The binder covered a largely helical face of its target, the co-chaperone DjlA N-terminal domain-containing protein from Hyphomicrobiales. That surface also took in a connecting loop and a stretch near the N-terminus.

Target sequence: MSASLSQHEALVHVMVMMSAVDRNMTDDEIARIGVLVRFLPAFNGFDEDHLIHIGRECAAQLAAPEGLDVALEMVREALPQRLYETAYALAVEIAAADQRIRNEEIRLLQLLRDRLGLDKLACAAIERGAIARFRK

Starting antibody Fv, VH and VL: VH: EVQLVQSGAEVKKPGESLKISCKGSGYTFTDYLMAWVRQMPGKGLEWMGMIDPGSSYLRYSPSFQGQVTISADKSITTAYLQWSSLKASDTAMYYCARRVSSRGKVEEYWGQGTLVTVSS VL: DIVMTQTPLSSPVTLGQPASISCRSSQSLSFYGFGSLLSWLQQRPGQPPRLLIYKGSNRYSGVPDRFSGSGAGTDFTLKISRVEAEDVGVYYCMQTLDAVQTFGGGTKVEIK

This is the structural model for those sequences.
């Protein structure tokens, strides 16, 4: 029996997956995700005080056996299709903010693209836009 | 103007069922969580649980899990608190509340309360 | 569940004098970038609760500046600089860090 997610929670799960792909999630990392979402219209109505609880639940799910596959399916089930590209853009935003994209992040982006059935050209455009915003 | 209007006071006997309501108006009902809070006579506040009316996500305090049912009907913007079999210890004031923290600001609204009296 | 402990249980105060209410949590309520996830509520006699202070120290809209919140981590304080007759009631701290939210036991403020 899968837990139900809201669309806001699903978007948070994507960002937590990207932040925690190669290490344990900390409260500081969850708080940084909260700063990034404060200004996004996709989070209108989202109670940011719940972010730490959602992040901890997501991190616990990722630590379980087959945790990443389960988390990706939870996200796919919870998101409306109109937000699939938004989820990808948020994942890229997290990956690109560190000014280098690790191999584990690249793999996770590919898994997310494939799970959501996203067009490769659209994903490439999203990636290029994020690289352009963070270029020094 | 955001308003939370609760159903009227109830006098019940042990073993009876009850469903009390909290109607939200002045906002998009499905965008915000709704919580229920109990206050036993002469006692403090106890958080009972909450519902996300947009997704039907529910969370209960462990003390209330299995004791009450929280639900919502988004078509009439109303949240519910329900007992299948009341006990005398359910005598209390019950509040609904809506809170959100967004962009560094908090908005919080409370219903007027529903007094439930359960006596034999 | 995060346990919230308030002291004192009752605070009789002379009009115009300060009052101070303490709240201690069983674990840290600090959240990087969001402050402390601790609120103070006021319940006047016969009324529902109302929010006074959120995130440790921020006054809610319409709350007089004689109310102030301070503290971090596990120790928090609500102060009323000059108690007025309308301040009579019960004050609660509440944490919102956990999905299951919890209140302190309450502090009754009354005029001597």
């Amino acid at each position: 029996m899968s837990a139900s997610l809201s669309q806001h929670e699903a978007l948070v799960h994507v960002m937590v997956m990207m932040s925690a792909v190669d290490r344990n999630m900390t409260d500081d990392e969850i708080a940084r995700i909260g700063v990034l979402v404060r200004f996004l219209p996709a989070f209108n109505g989202f109670d940011e005080d719940h972010l730490i609880h959602i992040g901890r639940e997501c991190a616990a799910q990722l630590a379980a056996p087959e945790g990443l596959d389960v988390a990706l399916e939870m996200v796919r089930e919870a998101l409306p299709q109109r937000l699939y590209e938004t989820a990808y853009a948020l994942a890229v935003e997290i990956a690109a903010a560190d000014q280098r994209i690790r191999n584990e992040e690249i793999r996770l982006l590919q898994l997310l693209r494939d799970r959501l059935g996203l067009d490769k050209l659209a994903c490439a455009a999203i990636e290029r836009g994020a690289i352009a915003r963070f270029r020094k | 103007e955001v308003q939370l209007v609760q159903s009227g006071a109830e006098v019940k006997k042990p073993g009876e069922s009850l469903k009390i309501s909290c109607k939200g108006s002045g906002y998009t009902f499905t965008d915000y969580l709704m919580a229920w809070v109990r206050q036993m006579p002469g006692k403090g506040l106890e958080w009972m649980g909450m519902i996300d009316p947009g997704s039907s996500y529910l969370r209960y305090s462990p003390s209330f899990q299995g004791q009450v049912t929280i639900s919502a009907d988004k078509s009439i913007t109303t949240a519910y608190l329900q007992w299948s079999s009341l006990k005398a210890s359910d005598t209390a004031m019950y509040y609904c509340a809506r809170r959100v923290s967004s962009r560094g600001k908090v908005e919080e609204y409370w219903g007027q309360g529903t007094l439930v009296t359960v006596s034999s | 569940d995060i346990v919230m402990t308030q002291t004192p249980l009752s605070s009789p105060v002379t009009l115009g004098q300060p009052a101070s209410i303490s709240c201690r949590s069983s674990q840290s309520l600090s959240f990087y970038g969001f402050g402390s996830l601790l609120s103070w509520l006021q319940q006047r006699p016969g009324q529902p609760p109302r929010l006074l202070i959120y995130k440790g120290s921020n006054r809610y809209s319409g709350v007089p500046d004689r109310f102030s919140g301070s503290g971090a981590g596990t120790d928090f304080t609500l102060k009323i600089s000059r108690v007025e007759a309308e301040d009579v009631g019960v004050y609660y701290c509440m944490q919102t860090l956990d999905a299951v939210q919890t209140f302190g036991g309450g502090t009754k403020v009354e005029i001597k």

Numbering ran sequentially along each chain and followed no antibody scheme. All structures were computed models, and all binding outcomes were predictions drawn from them, with nothing measured. The starting design, the first running best, had no reliable pose, so its residues had no assignable contacts.

Candidate 1 combined VH S102G, R103Y and G104R in CDR-H3. Predicted binding after these swaps deteriorated. They shifted an arginine along the loop and added an aromatic ring, but no trustworthy pose emerged, and their effects could not be separated.

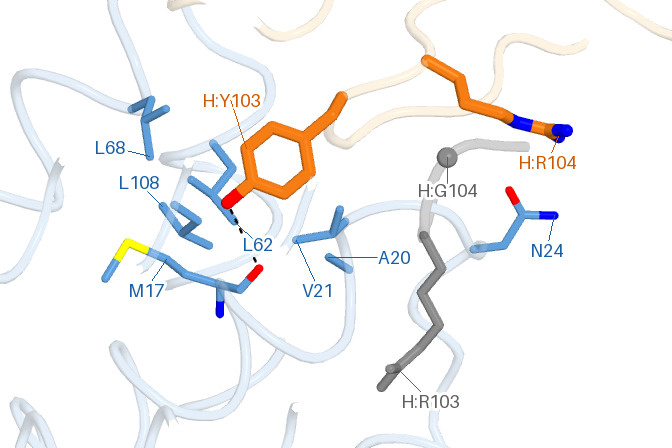
VH R103Y and G104R near target M17, A20, V21 and N24, with the earlier binder laid onto the candidate's pose, old side chains in gray, new ones in orange and target residues in blue. In every panel, a dashed line is a polar contact in that particular model; only those that persist from model to model count as bonds in the text.

Candidate 2 reversed a charge in CDR-H2 with VH R59E. Against the running best, computed affinity decreased. The pose stayed uncertain, though an added carboxylate might have suited an acid-rich surface poorly.

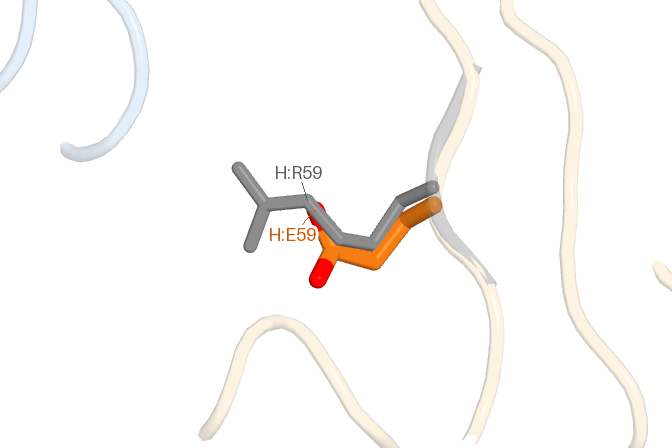
VH R59E, with the earlier binder laid onto the candidate's pose and no target residue near enough to draw.

Candidate 3, VH S101K, replaced a small CDR-H3 hydroxyl side chain with a long cationic one. Incorporating it was predicted to reduce affinity. There were no dependable contacts to explain why.

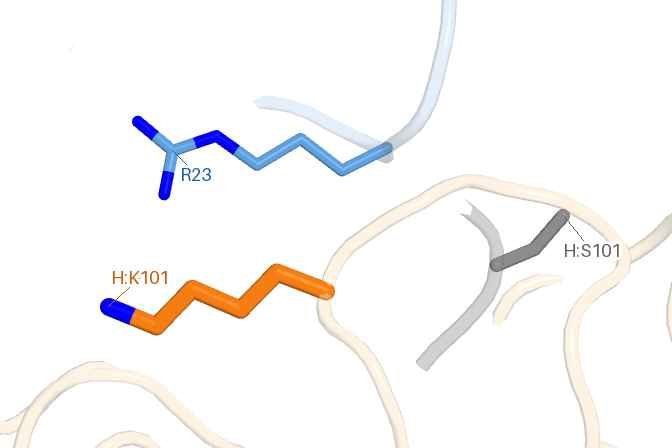
VH S101K near target R23, with the earlier binder overlaid on the candidate's pose.

Candidate 4 removed a CDR-H3 side chain with VH R103G. Modelled binding deteriorated. Glycine may have loosened the loop, but without a settled pose this remained conjecture.

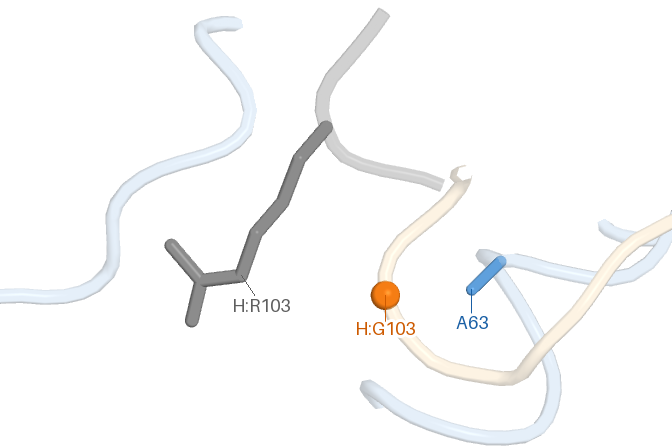
VH R103G near target A63, with the earlier binder overlaid on the candidate's pose.

Candidate 5 combined VH D31S in CDR-H1, VH S55T in CDR-H2 and VL F31Y in CDR-L1. Predicted affinity fell relative to the running best. The set removed a charge and added a methyl and a hydroxyl, but placement stayed unresolved and no single swap could be blamed.

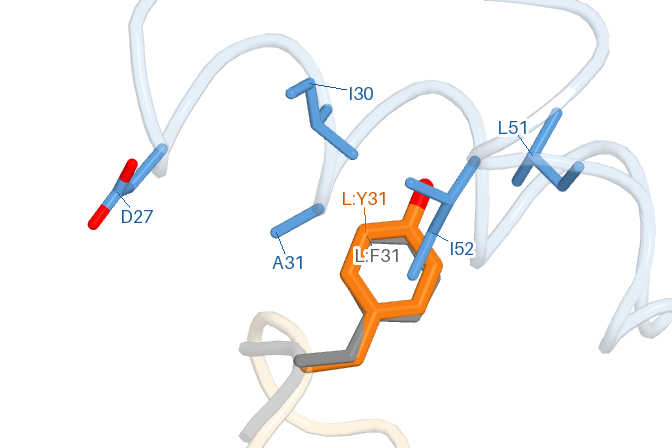
VL F31Y among target D27, I30, A31, L51 and I52.

Candidate 6 put a neutral amide into CDR-H3 with VH S101N. The swap was predicted to reduce affinity, and the pose remained unreliable. Since lysine had also lost here, charge alone seemed an unlikely cause.

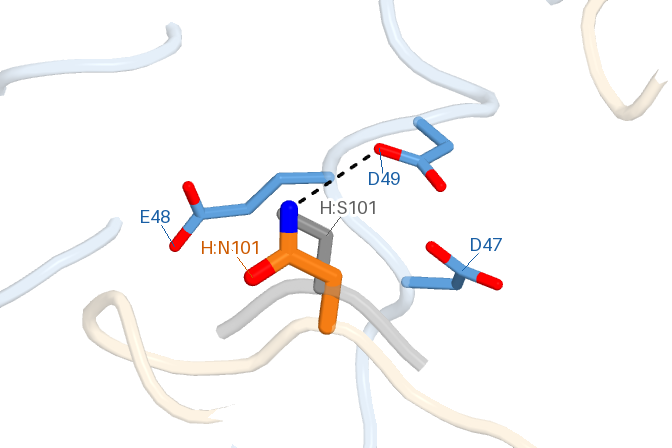
VH S101N beside target D47, E48 and D49.

Candidate 7 joined VH S55D and S101T with VL Y32F, adding an acid to CDR-H2, branching a CDR-H3 side chain and removing a CDR-L1 hydroxyl. Computed binding worsened. No credible pose was available to apportion the loss.

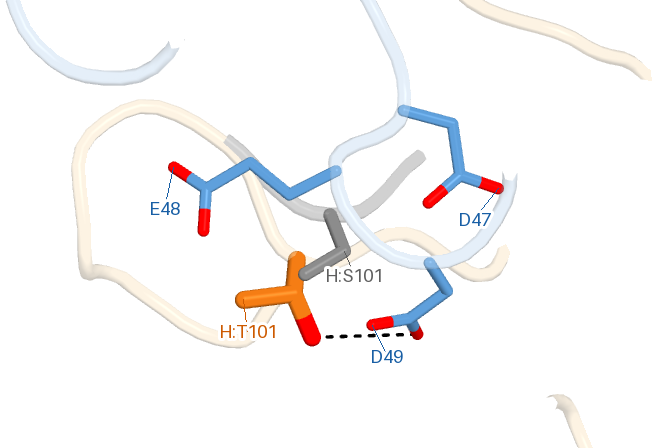
VH S101T beside target D47, E48 and D49.

Candidate 8 made the conservative swap VH R99K at the base of CDR-H3. With the running best as reference, expected affinity decreased. Charge was retained, so arginine's reach or hydrogen-bonding geometry may have mattered, although the pose was too uncertain to tell.

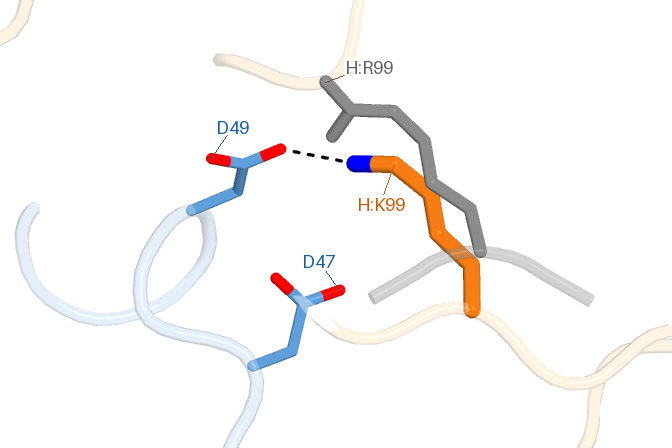
VH R99K near target D47 and D49.

Candidate 9 added a positive charge to CDR-H3 through VH S102R. Incorporating it lowered predicted affinity. The complex remained poorly defined and offered no explanation.

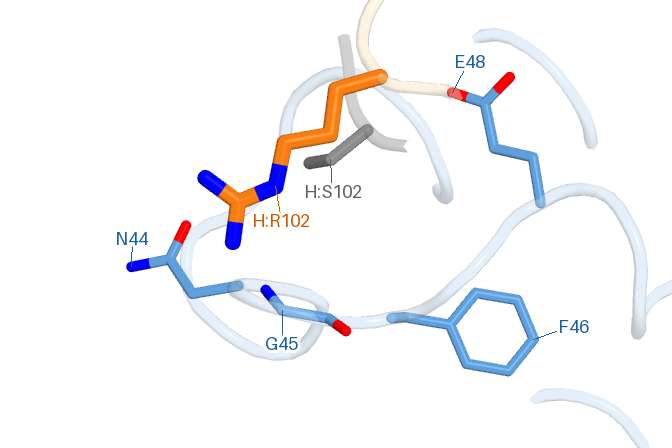
VH S102R near target N44, G45, F46 and E48.

Candidate 10 placed lysine at the same site, VH S102K. Modelled binding deteriorated, again without a reliable pose. Together, the two results suggested that long cationic side chains were unwelcome there in this background.

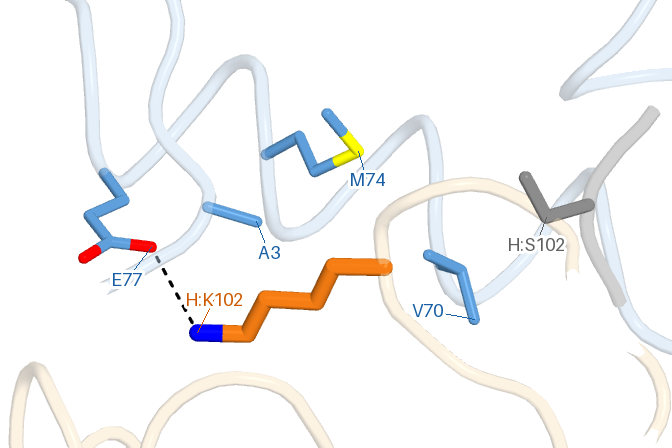
VH S102K near target A3, V70, M74 and E77, with the earlier binder overlaid on the candidate's pose.

Candidate 11 exchanged a CDR-L1 aromatic for proline, VL Y32P. Predicted affinity rose greatly over the running best. The binder now took a well-defined pose, in which VL P32 only grazed target D28 and A31. So little contact hardly explained the gain. Proline may have held the loop in a fitting shape, or losing the bulky ring may have let its neighbors settle against the helix. This candidate became the running best.

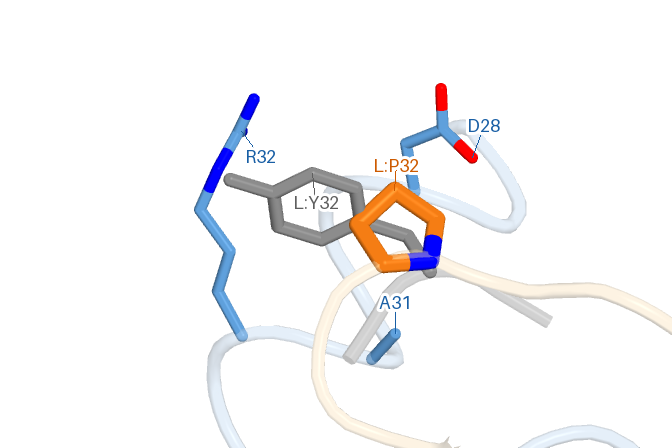
VL Y32P beside target D28, A31 and R32.

Candidate 12 made VL L37Y in CDR-L1, where leucine had rested against target D49. The swap was predicted to reduce affinity sharply. The pose was no longer reliable, perhaps because tyrosine was too large for the space beside that aspartate. Leucine was kept.

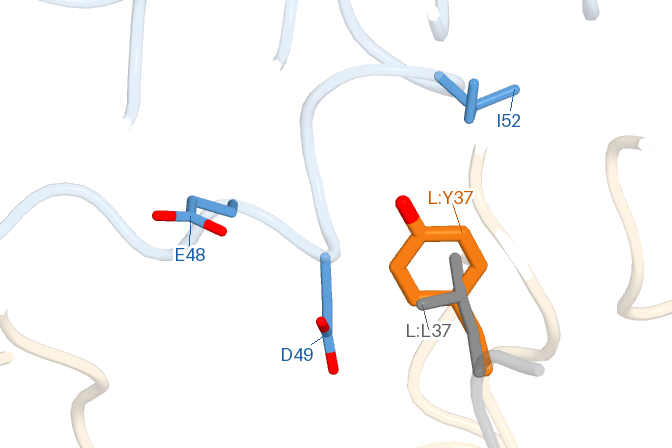
VL L37Y near target E48, D49 and I52, with the candidate overlaid on the earlier design's pose.

Candidate 13 made VH V100R in CDR-H3, where valine had lain against target G45 and D47. Computed binding improved. Arginine kept both contacts and added a hydrogen bond to the backbone of target G45. A long, positive donor plausibly suited this acidic loop and its accessible backbone.

Elsewhere, VH L33 met target H50 and VH S56 formed a backbone-to-backbone hydrogen bond with target S4, while VH D52 came close to the like-charged target E9. The salt bridge from VH R99 to target D47 disappeared, as did the hydrogen bond from VH S101 to target D49 and the packing of VH R103 against target R38. The gain therefore could not be assigned to one bond. The swap was carried forward.

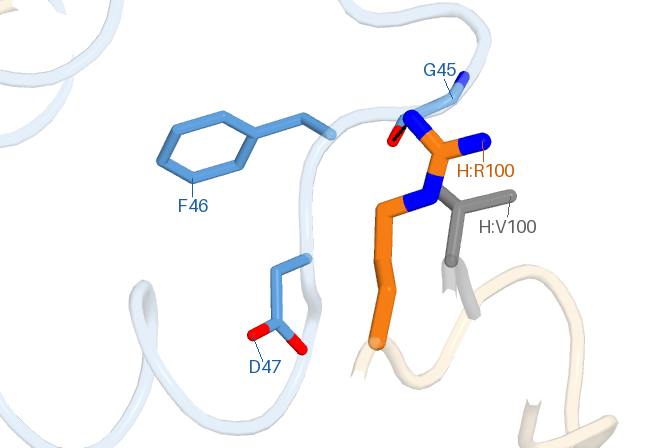
VH V100R beside target G45, F46 and D47.

Candidate 14 combined VL P32K and F34L in CDR-L1 with VL D98S in CDR-L3. In the running best, the proline touched target D27 and D28, the phenylalanine lay across target A31, G34, R38 and E48, and the aspartate's backbone hydrogen-bonded to target H53. Predicted affinity decreased steeply. No dependable pose remained. Losing the proline's rigidity or the ring's broad packing seemed likelier causes than changing a residue that bonded through its backbone, but none was tested alone. The swaps were dropped.

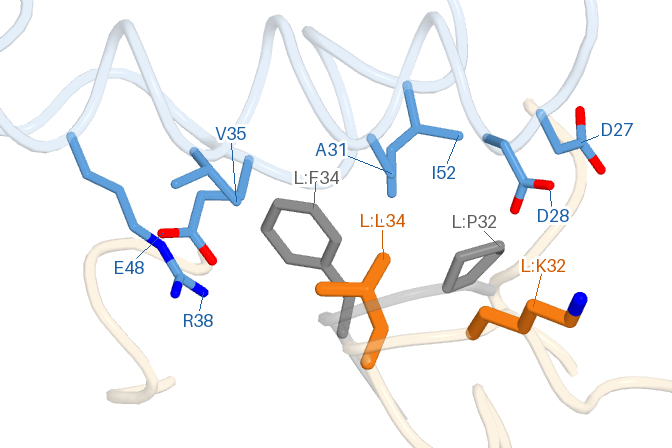
VL F34L and P32K near target D27, D28, A31, V35, R38 and E48, with the candidate overlaid on the earlier design's pose.

Candidate 15 combined VH D52Y in CDR-H2 with VL F31Y and G33S in CDR-L1. The aspartate had sat near target E9, the phenylalanine had packed against target D27, I30, A31 and I52, and the glycine had just brushed target R38. Incorporating the three swaps was predicted to boost affinity.

VH Y52 packed against target E9 and H50, probably replacing repulsion with useful contact. VL Y31 no longer packed against target I30, but kept its other partners and hydrogen-bonded to both the side chain and backbone of target D27. VL S33 only skimmed target V35. Elsewhere, VH S56 traded packing for a further hydrogen bond with target S4, VH S101 bonded to target E48, and VL P32 settled against target A31. No swap could take sole credit, and VL F31Y had also been part of the losing candidate 5, in a different background. All three were kept.

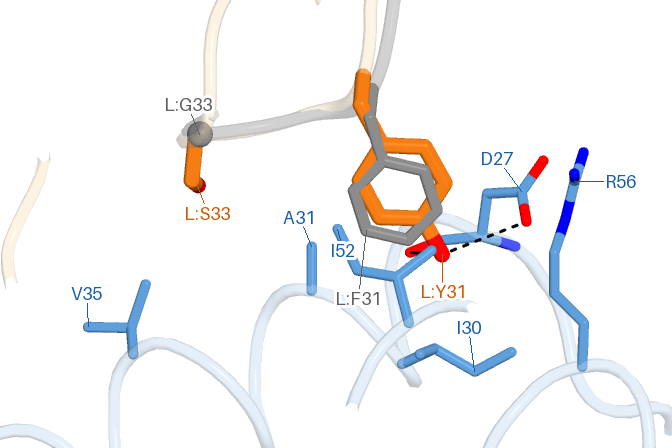
VL F31Y and G33S among target D27, I30, A31, V35, I52 and R56.

Candidate 15 was the best design overall, with predicted binding far better than the start. It carried VH D52Y and V100R together with VL F31Y, Y32P and G33S.

Final sequence: VH: EVQLVQSGAEVKKPGESLKISCKGSGYTFTDYLMAWVRQMPGKGLEWMGMIYPGSSYLRYSPSFQGQVTISADKSITTAYLQWSSLKASDTAMYYCARRRSSRGKVEEYWGQGTLVTVSS VL: DIVMTQTPLSSPVTLGQPASISCRSSQSLSYPSFGSLLSWLQQRPGQPPRLLIYKGSNRYSGVPDRFSGSGAGTDFTLKISRVEAEDVGVYYCMQTLDAVQTFGGGTKVEIK

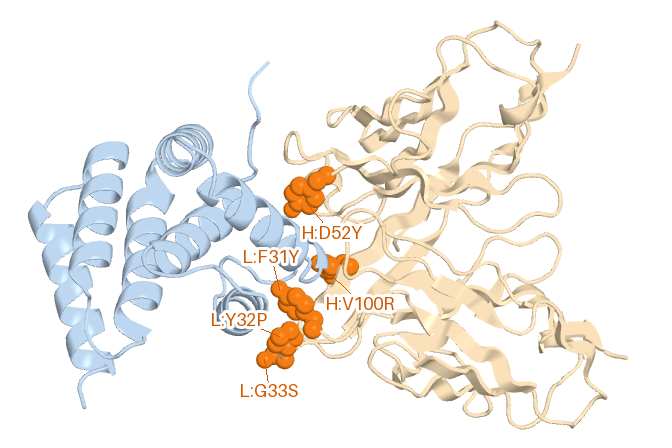
The whole final complex, with the target in pale blue, the binder in pale orange and side chains that differ from the start as orange spheres.

Along the target helix spanning D27 to R38, the predictions favored proline at VL 32, the swap with the largest gain, flanked by aromatics: a hydrogen-bonding tyrosine at VL 31 and phenylalanine at VL 34. At the acidic target stretch from G45 to D49, they favored precisely placed cations and donors. VH R100 reached the backbone of target G45, VH R99 formed a salt bridge with target D49, and VL K55 formed one with target E48, despite lying near target R38. The small VH S101 and the backbone of VH R103 and G104 also bonded to target E48.

Around target E9, H50 and E57, the favored design placed uncharged packing residues at VH L33, Y52 and Y57, and paired VH R59 with target E57. Serines at VH 55 and 56 held the target's N-terminal segment, while the backbone of VL 96 to 98 engaged target H53. Many of these roles rested on modelled contacts alone.

The predictions disfavored tyrosine's bulk at VL 37, an acid at VH 59 and probably at VH 52, and the joint replacement of VL P32, F34 and D98. In the poorly defined starting background, they also disfavored lysine at VH 99, lysine or asparagine at VH 101, long cations at VH 102 and glycine at VH 103. Adding positive charge was thus no general remedy on this acidic surface, and of the positions tried it was favored only at VH 100.